# Exploring a nanobody's interface with a RelE/ParE family toxin

Target, a type II toxin-antitoxin system RelE/ParE family toxin from Mannheimia haemolytica: MSQFGVQQTESYFADLKHILNLLADFPTMGTSAEHIRGGLRMHTHQSHTIYYRIKADHIFIVRILHNQMNHKRYI

Starting binder, a nanobody (VHH): QVQLQESGGGLVQAGDSLRLSCAASGRTSGIKAMGWFRQAPGKEREFVAASRRGNYYADSVKGRFTISRNNAKNTVYLQMNSLKPEDTAVYYCVAGVYESYGYSSPGRRRNYWGQGTQVTVSS

Backbone model:
């Protein structure tokens, strides 16, 4: 029985988890998204963009949106 | 508690290569990630590359720069090929460290930064 689609989906989400941990380690690796909202940062990973804010000792994930969406409508 | 020492910067011509090194010392057991940022004059410090469970690159350096890591030596390297004048910057090593305080408090993430090494790429 083929697990092809499930395996690719699990690898994608495992990699996304790793990038979120990396963003938490290095909050300034993302770029400014001031054009959307003040203080907002973004980082594009594969087909999604992670929008977040930097806090004193953590990051706050605002949204993770697919790159094909109109991001200003959904933030 | 973590000290970072960078080396390998210099003045080169466009198209040249350079290899940066960064050695971590001190309480290195909590290092989860190491990476490189850079800052050109008048610009914000920007991400270049990082190594955690995989290697990650800014779009502007993909295919030209390669990060690698020697965990036994707590050292990260940045191989920079096909350098462009736009790559001119101070390059900073960074370590992401998980620190446990041993009390009932959960641990926390800390960043430690090197002093930076200048890379200048002339036309």
């Amino acid at each position: 029985m083929s697990q092809f689609g499930v395996q690719q989906t699990e690898s994608y989400f495992a990699d996304l988890k790793h990038i979120l941990n990396l963003l938490a380690d290095f909050p300034t690796m993302g770029t400014s998204a001031e054009h959307i909202r003040g203080g907002l940062r973004m980082h594009t990973h594969q087909s999604h963009t992670i929008y977040y804010r930097i806090k004193a000792d953590h990051i706050f994930i605002v949204r993770i949106l697919h790159n094909q969406m109109n991001h200003k409508r959904y933030i | 508690q973590v000290q970072l020492q960078e080396s390998g910067g210099g003045l080169v011509q466009a198209g040249d290569s350079l290899r940066l090194s960064c050695a971590a010392s001190g309480r290195t057991s909590g290092i989860k990630a190491m990476g490189w940022f850079r800052q050109a004059p008048g610009k914000e410090r920007e991400f270049v590359a990082a190594s955690r469970r995989g290697n990650y690159y800014a779009d502007s350096v993909k295919g030209r720069f390669t990060i690698s890591r020697n965990n036994a030596k707590n050292t990260v390297y940045l191989q920079m090929n096909s350098l462009k004048p736009e790559d001119t910057a101070v390059y900073y090593c960074v370590a992401g460290v998980y620190e446990s305080y041993g009390y009932s408090s959960p641990g926390r993430r800390r960043n430690y930064w090197g002093q930076g090494t200048q890379v200048t790429v002339s036309s």

Residues are numbered sequentially along each chain, with no antibody scheme. The site on the target spans a helix (H18, I19, N21, L22, D25), the following loop (F26 to M29) and a strand (H43 to H45). All structures and outcomes here are computed predictions, and real binding may differ.

Each step mutates the parent sequence, the best binder so far. Mutated positions always belong to the binder.

## The target's loop and helix

Step 1. What does G96->H do in CDR3, where the glycine only grazes target F26?

Result: Predicted affinity rises, and H96 is kept. It hydrogen-bonds to the side chain and backbone of target D25 and packs against D25 and F26. The gain likely comes from one ring serving both a polar and an aromatic neighbor.

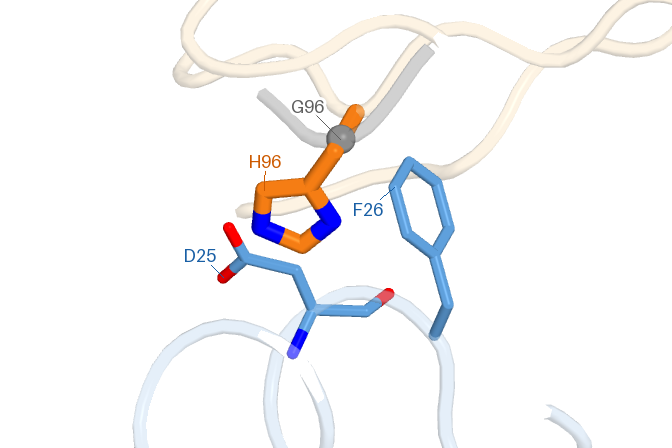
G96->H beside target D25 and F26, with the old side chain gray, the new one orange and target residues blue. The close-ups each come from a single predicted structure, whose polar contacts are dashed; the text goes by what most predictions agree on, which may be fewer bonds.

Step 2. G54 in CDR2 has no steady contact. What follows from G54->F?

Result: The mutation is computed to be favorable and joins the parent sequence. F54 lies against target H18, I19 and L22, probably covering a largely nonpolar helix face. Binder Y56 also gains packing with target M29 and H43, plus a hydrogen bond to H43.

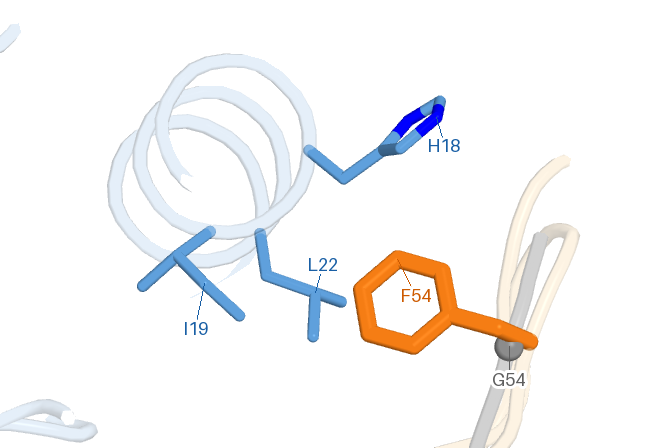
G54->F with target H18, I19 and L22.

Step 3. Binder A33, H96 and N111 all touch target F26, and the last two hydrogen-bond to target D25. How do A33->Y, H96->N and N111->Y fare together?

Result: They come out far behind in the prediction, with no reliable pose. Two tyrosines may crowd this corner, but no single mutation can be blamed.

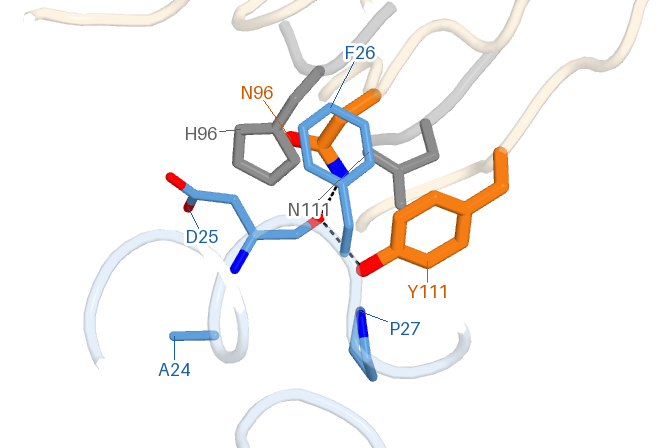
N111->Y and H96->N with target A24, D25, F26 and P27.

## CDR3 and its neighbors

Step 4. A95 just brushes target F26. Does A95->T matter?

Result: Predicted affinity is about level, so the parent sequence stays. Threonine makes the same marginal contact.

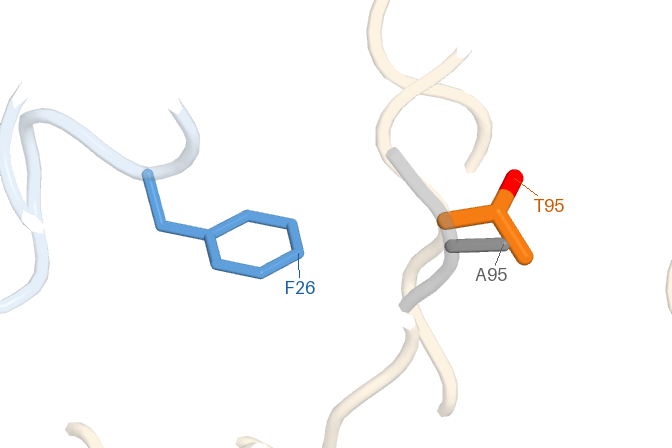
A95->T near target F26.

Step 5. What about P106->S, at a position with no lasting target contact?

Result: The prediction hardly moves, and P106 stays. Serine makes no steady contact either.

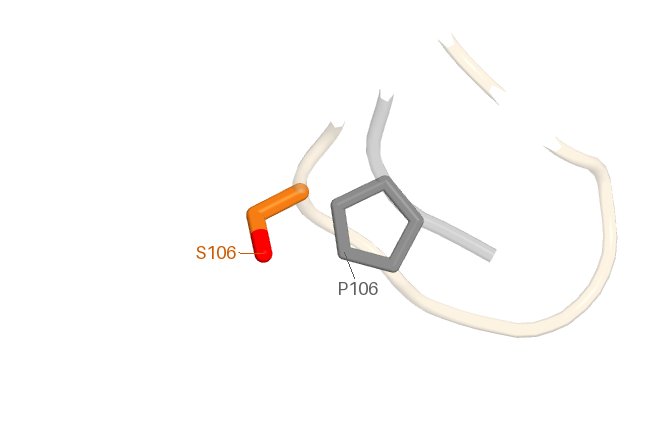
P106->S, with no target residue near enough to draw.

Step 6. R109 touches target D25 only lightly in this parent sequence. What is the effect of R109->V?

Result: Predicted affinity falls sharply. Valine has no steady target contact. Such a light touch hardly explains the loss, though arginine's long, positive side chain may matter near the acidic D25.

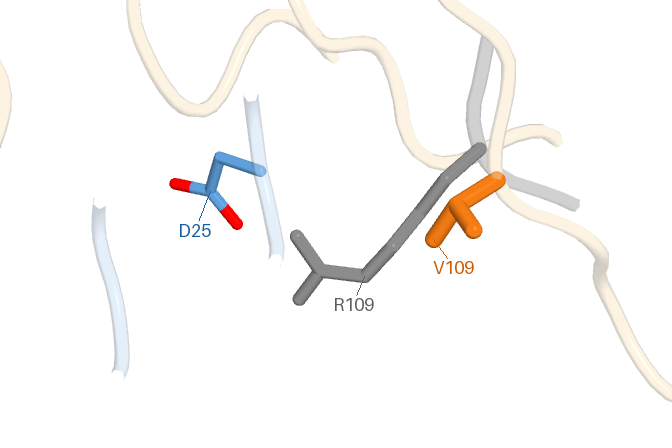
R109->V near target D25.

Step 7. Binder R53 and R110 have no steady contact, while A95 skims target F26. What happens with R53->G, A95->T and R110->E?

Result: The trio comes out ahead in the prediction, and all three are carried forward. The contacts are unchanged and do not explain the gain. A95->T alone was neutral, which points toward the arginine replacements without separating them.

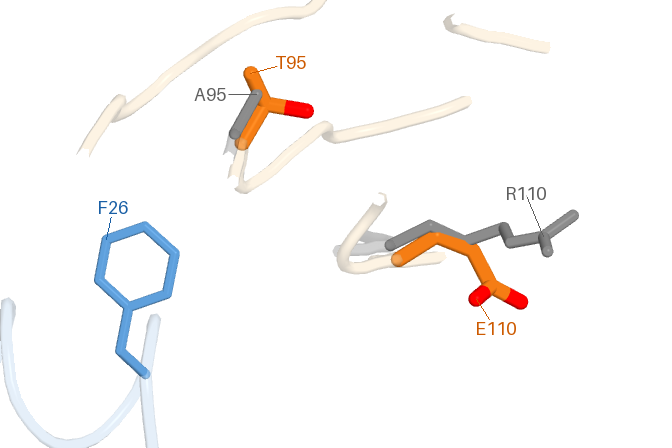
A95->T and R110->E, with target F26.

Step 8. H96 bonds to target D25 and packs against target F26. What does the reversal H96->G do?

Result: It is computed to be unfavorable. Glycine barely reaches either residue, both hydrogen bonds disappear, and binder N111 loses its packing on F26. This supports a direct contribution from the histidine.

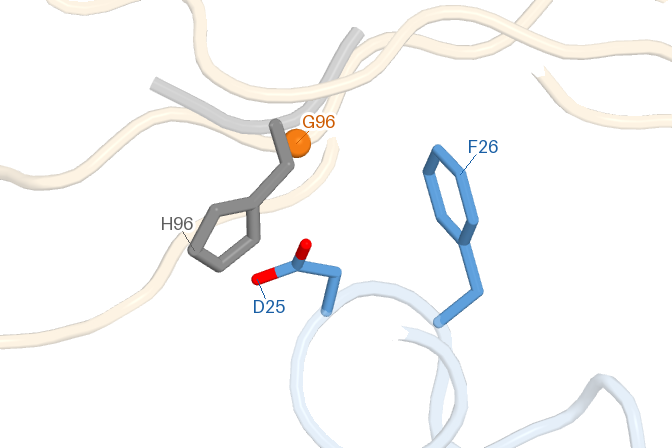
H96->G beside target D25 and F26.

## The helix face and the surroundings of target F26

Step 9. Binder F54 covers target H18, I19 and L22, while K32 and S104 make no steady contact. How do K32->N, F54->G and S104->Y perform?

Result: Predicted affinity falls. N32 grazes target D25, G54 and Y104 hold no steady contact, and binder Y56 lets go of target M29 and H43. Losing the ring at 54 is the likeliest cause, though this step does not isolate it.

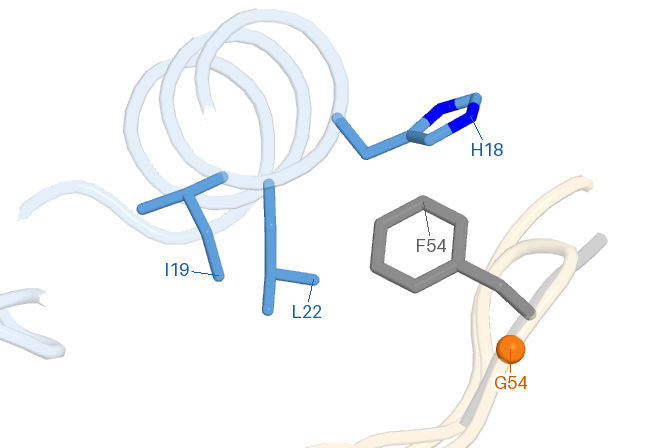
F54->G with target H18, I19 and L22.

Step 10. T95 lies at the fringe of target F26. What comes of T95->A?

Result: The two versions are about even in the prediction, and T95 stays. Alanine touches F26 just as faintly, so either residue seems to serve.

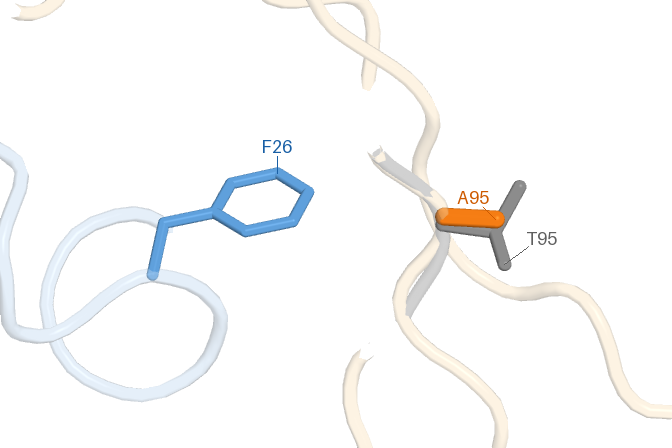
T95->A near target F26.

Step 11. G35 in CDR1 makes faint contact with target F26. How does G35->N compare?

Result: It is computed to be strongly unfavorable, and no dependable pose emerges. There may be too little room for a side chain here.

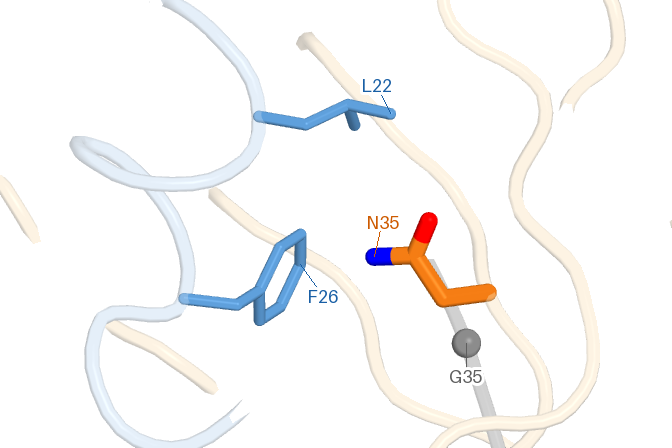
G35->N with target L22 and F26.

Step 12. What does F54->G do alone, given the ring's packing on target H18, I19 and L22?

Result: Predicted affinity drops steeply. The helix contacts at 54 vanish, as do those of binder Y56 with target M29 and H43. F54 thus appears both to cover the helix and to position Y56.

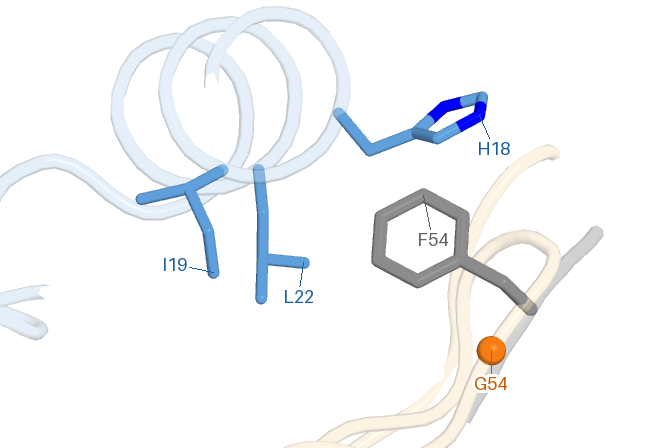
F54->G against target H18, I19 and L22.

Step 13. A33 rests against target F26. What changes with A33->W?

Result: The mutant finishes far behind in the prediction. W33 reaches target L22, D25 and F26, and other contacts form, but binder F37, A50 and R52 lose packing on target T28, F26 and N21, respectively. The large ring probably disturbs a close fit.

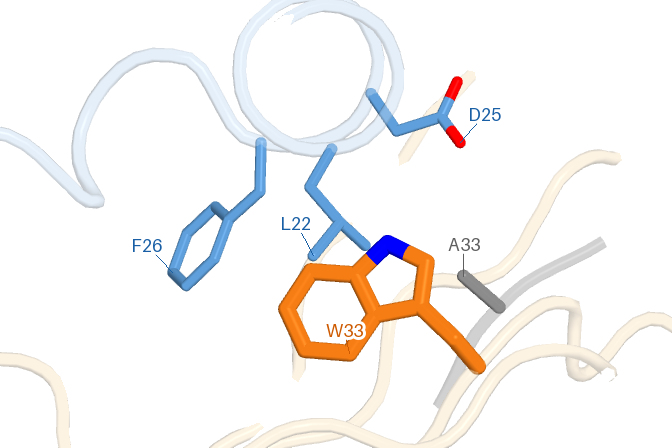
A33->W with target L22, D25 and F26.

Step 14. R52 packs along target N21, L22 and D25 and forms a salt bridge with D25. What is the outcome of R52->Y?

Result: Predicted affinity falls a long way. Tyrosine keeps the N21 and L22 packing but cannot supply the salt bridge. Binder K32 pairs with D25 instead, apparently without making up for the arginine.

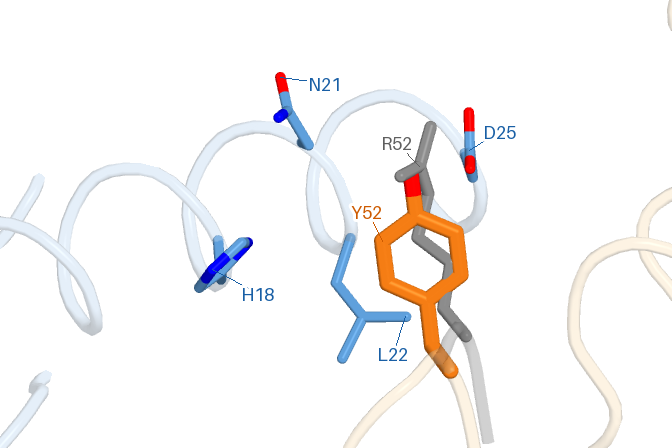
R52->Y with target H18, N21, L22 and D25.

Step 15. Binder V94 packs against target F26, which G35 and T95 only brush. What do G35->I, V94->P and T95->I do together?

Result: The set is computed to be very unfavorable. I35 packs on target F26 and M29, but P94 and I95 barely reach F26, and binder F37 and A50 lose it. Crowding at 35 or backbone strain from proline could be responsible.

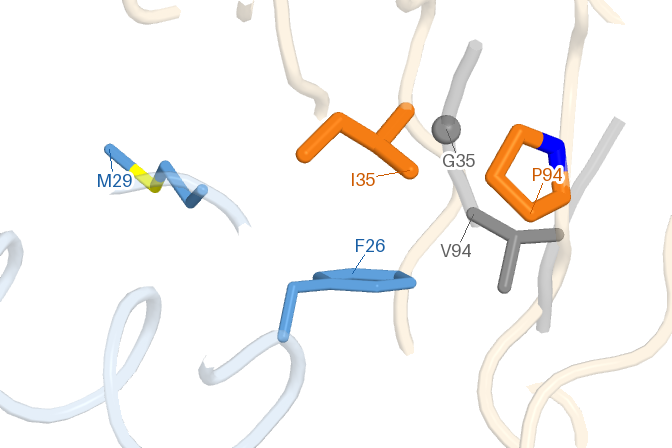
G35->I and V94->P with target F26 and M29.

## Around target D25 and along the helix

Step 16. Binder G35 grazes target F26, R52 pairs with target D25, and F54 covers the helix. Where do G35->L, R52->E and F54->W lead?

Result: The design lands far behind in the prediction, and its pose shifts. L35 packs on target F26, E52 hydrogen-bonds to target H45, and W54 leaves the helix for target Q46. Charge reversal near D25 and added bulk are both plausible causes.

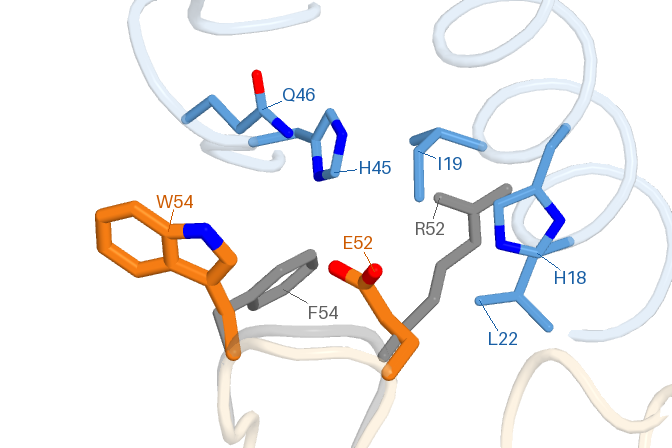
R52->E and F54->W with target H18, I19, L22, H45 and Q46, the old binder laid onto the new pose.

Step 17. H96 makes two hydrogen bonds to target D25. What does H96->D bring?

Result: Predicted affinity falls heavily. Aspartate still packs on target D25 and F26, but loses the bonds and sets a negative charge beside D25. Repulsion would explain why it costs more than glycine did.

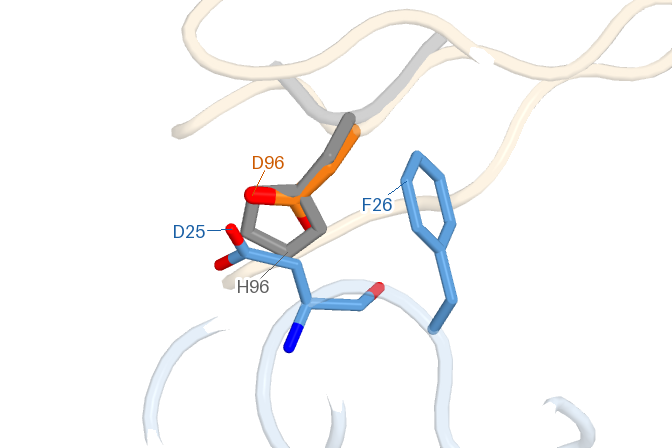
H96->D beside target D25 and F26.

Step 18. Binder F54 lies on the helix, V94 meets target F26, and R109 now forms a salt bridge with target D25. How do F54->H, V94->L and R109->K turn out?

Result: Together they are computed to be highly unfavorable. L94 still packs on F26, but H54 keeps only target H18, and K109 gives up D25, merely grazing target D57. Binder Y56 loses target M29 and H43. These losses may all contribute.

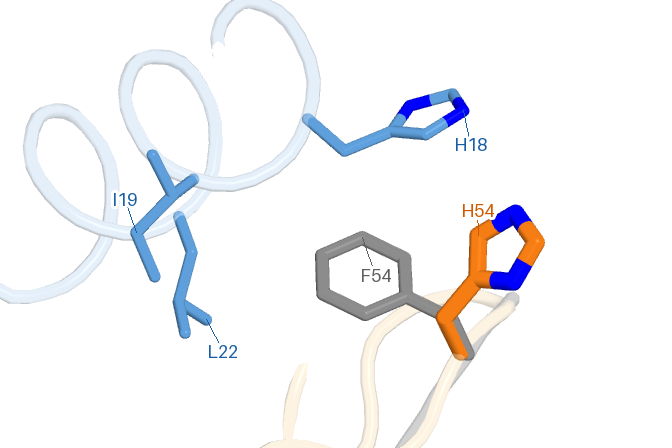
F54->H with target H18, I19 and L22.

Step 19. Binder F54 contacts target H18, I19 and L22, while E99 and E110 have no steady partner. What follows from F54->N, E99->D and E110->F?

Result: The combination trails far behind in the prediction. N54 scarcely touches H18, D99 and F110 find no steady partner, and binder Y56 again loses target M29 and H43. Asparagine is probably too small and polar for the helix face, although its effect is not isolated.

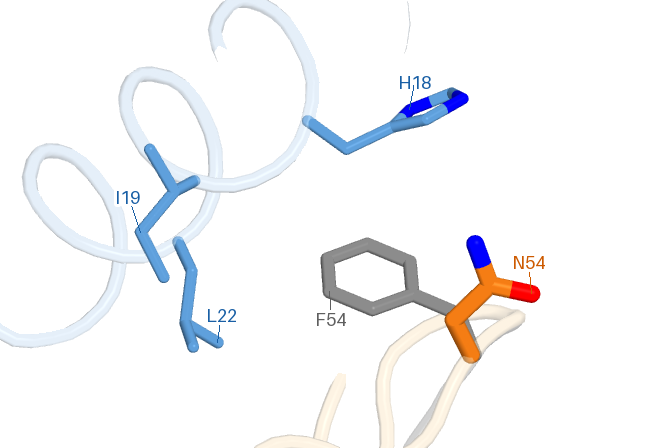
F54->N with target H18, I19 and L22.

## What this target wants from a binder

The best design comes from step 7 and carries R53->G, G54->F, A95->T, G96->H and R110->E. It comes out far ahead of the starting binder in the prediction, with a moderately confident interface.

Final sequence: QVQLQESGGGLVQAGDSLRLSCAASGRTSGIKAMGWFRQAPGKEREFVAASRGFNYYADSVKGRFTISRNNAKNTVYLQMNSLKPEDTAVYYCVTHVYESYGYSSPGRRENYWGQGTQVTVSS

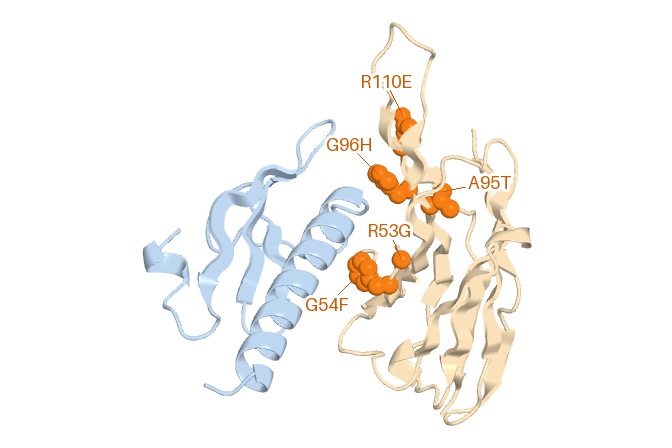
The final complex, with the target pale blue, the binder pale orange and side chains that differ from the start as orange spheres.

At target D25, the predictions favor positive charges and hydrogen-bond donors: binder R52 and R109 form salt bridges, while H96 and N111 supply hydrogen bonds. Replacing either arginine with an uncharged residue, or putting an acid at 96, is strongly disfavored.

Over target H18, I19 and L22, they favor phenylalanine at binder position 54, with Y56 extending to target M29, H43 and H45. No design with a smaller, more polar or larger residue at 54 matches it, although only glycine is tested alone.

Around target F26 and M29, they favor a close, nonpolar fit, with small A33, G35, A50 and V94 on the binder beside framework F37 and F47. Binder positions 95 and 106 tolerate the modest swaps tried. Bulk at 33 or 35 is best avoided, since designs enlarged there fall behind in the prediction even when they make new contacts.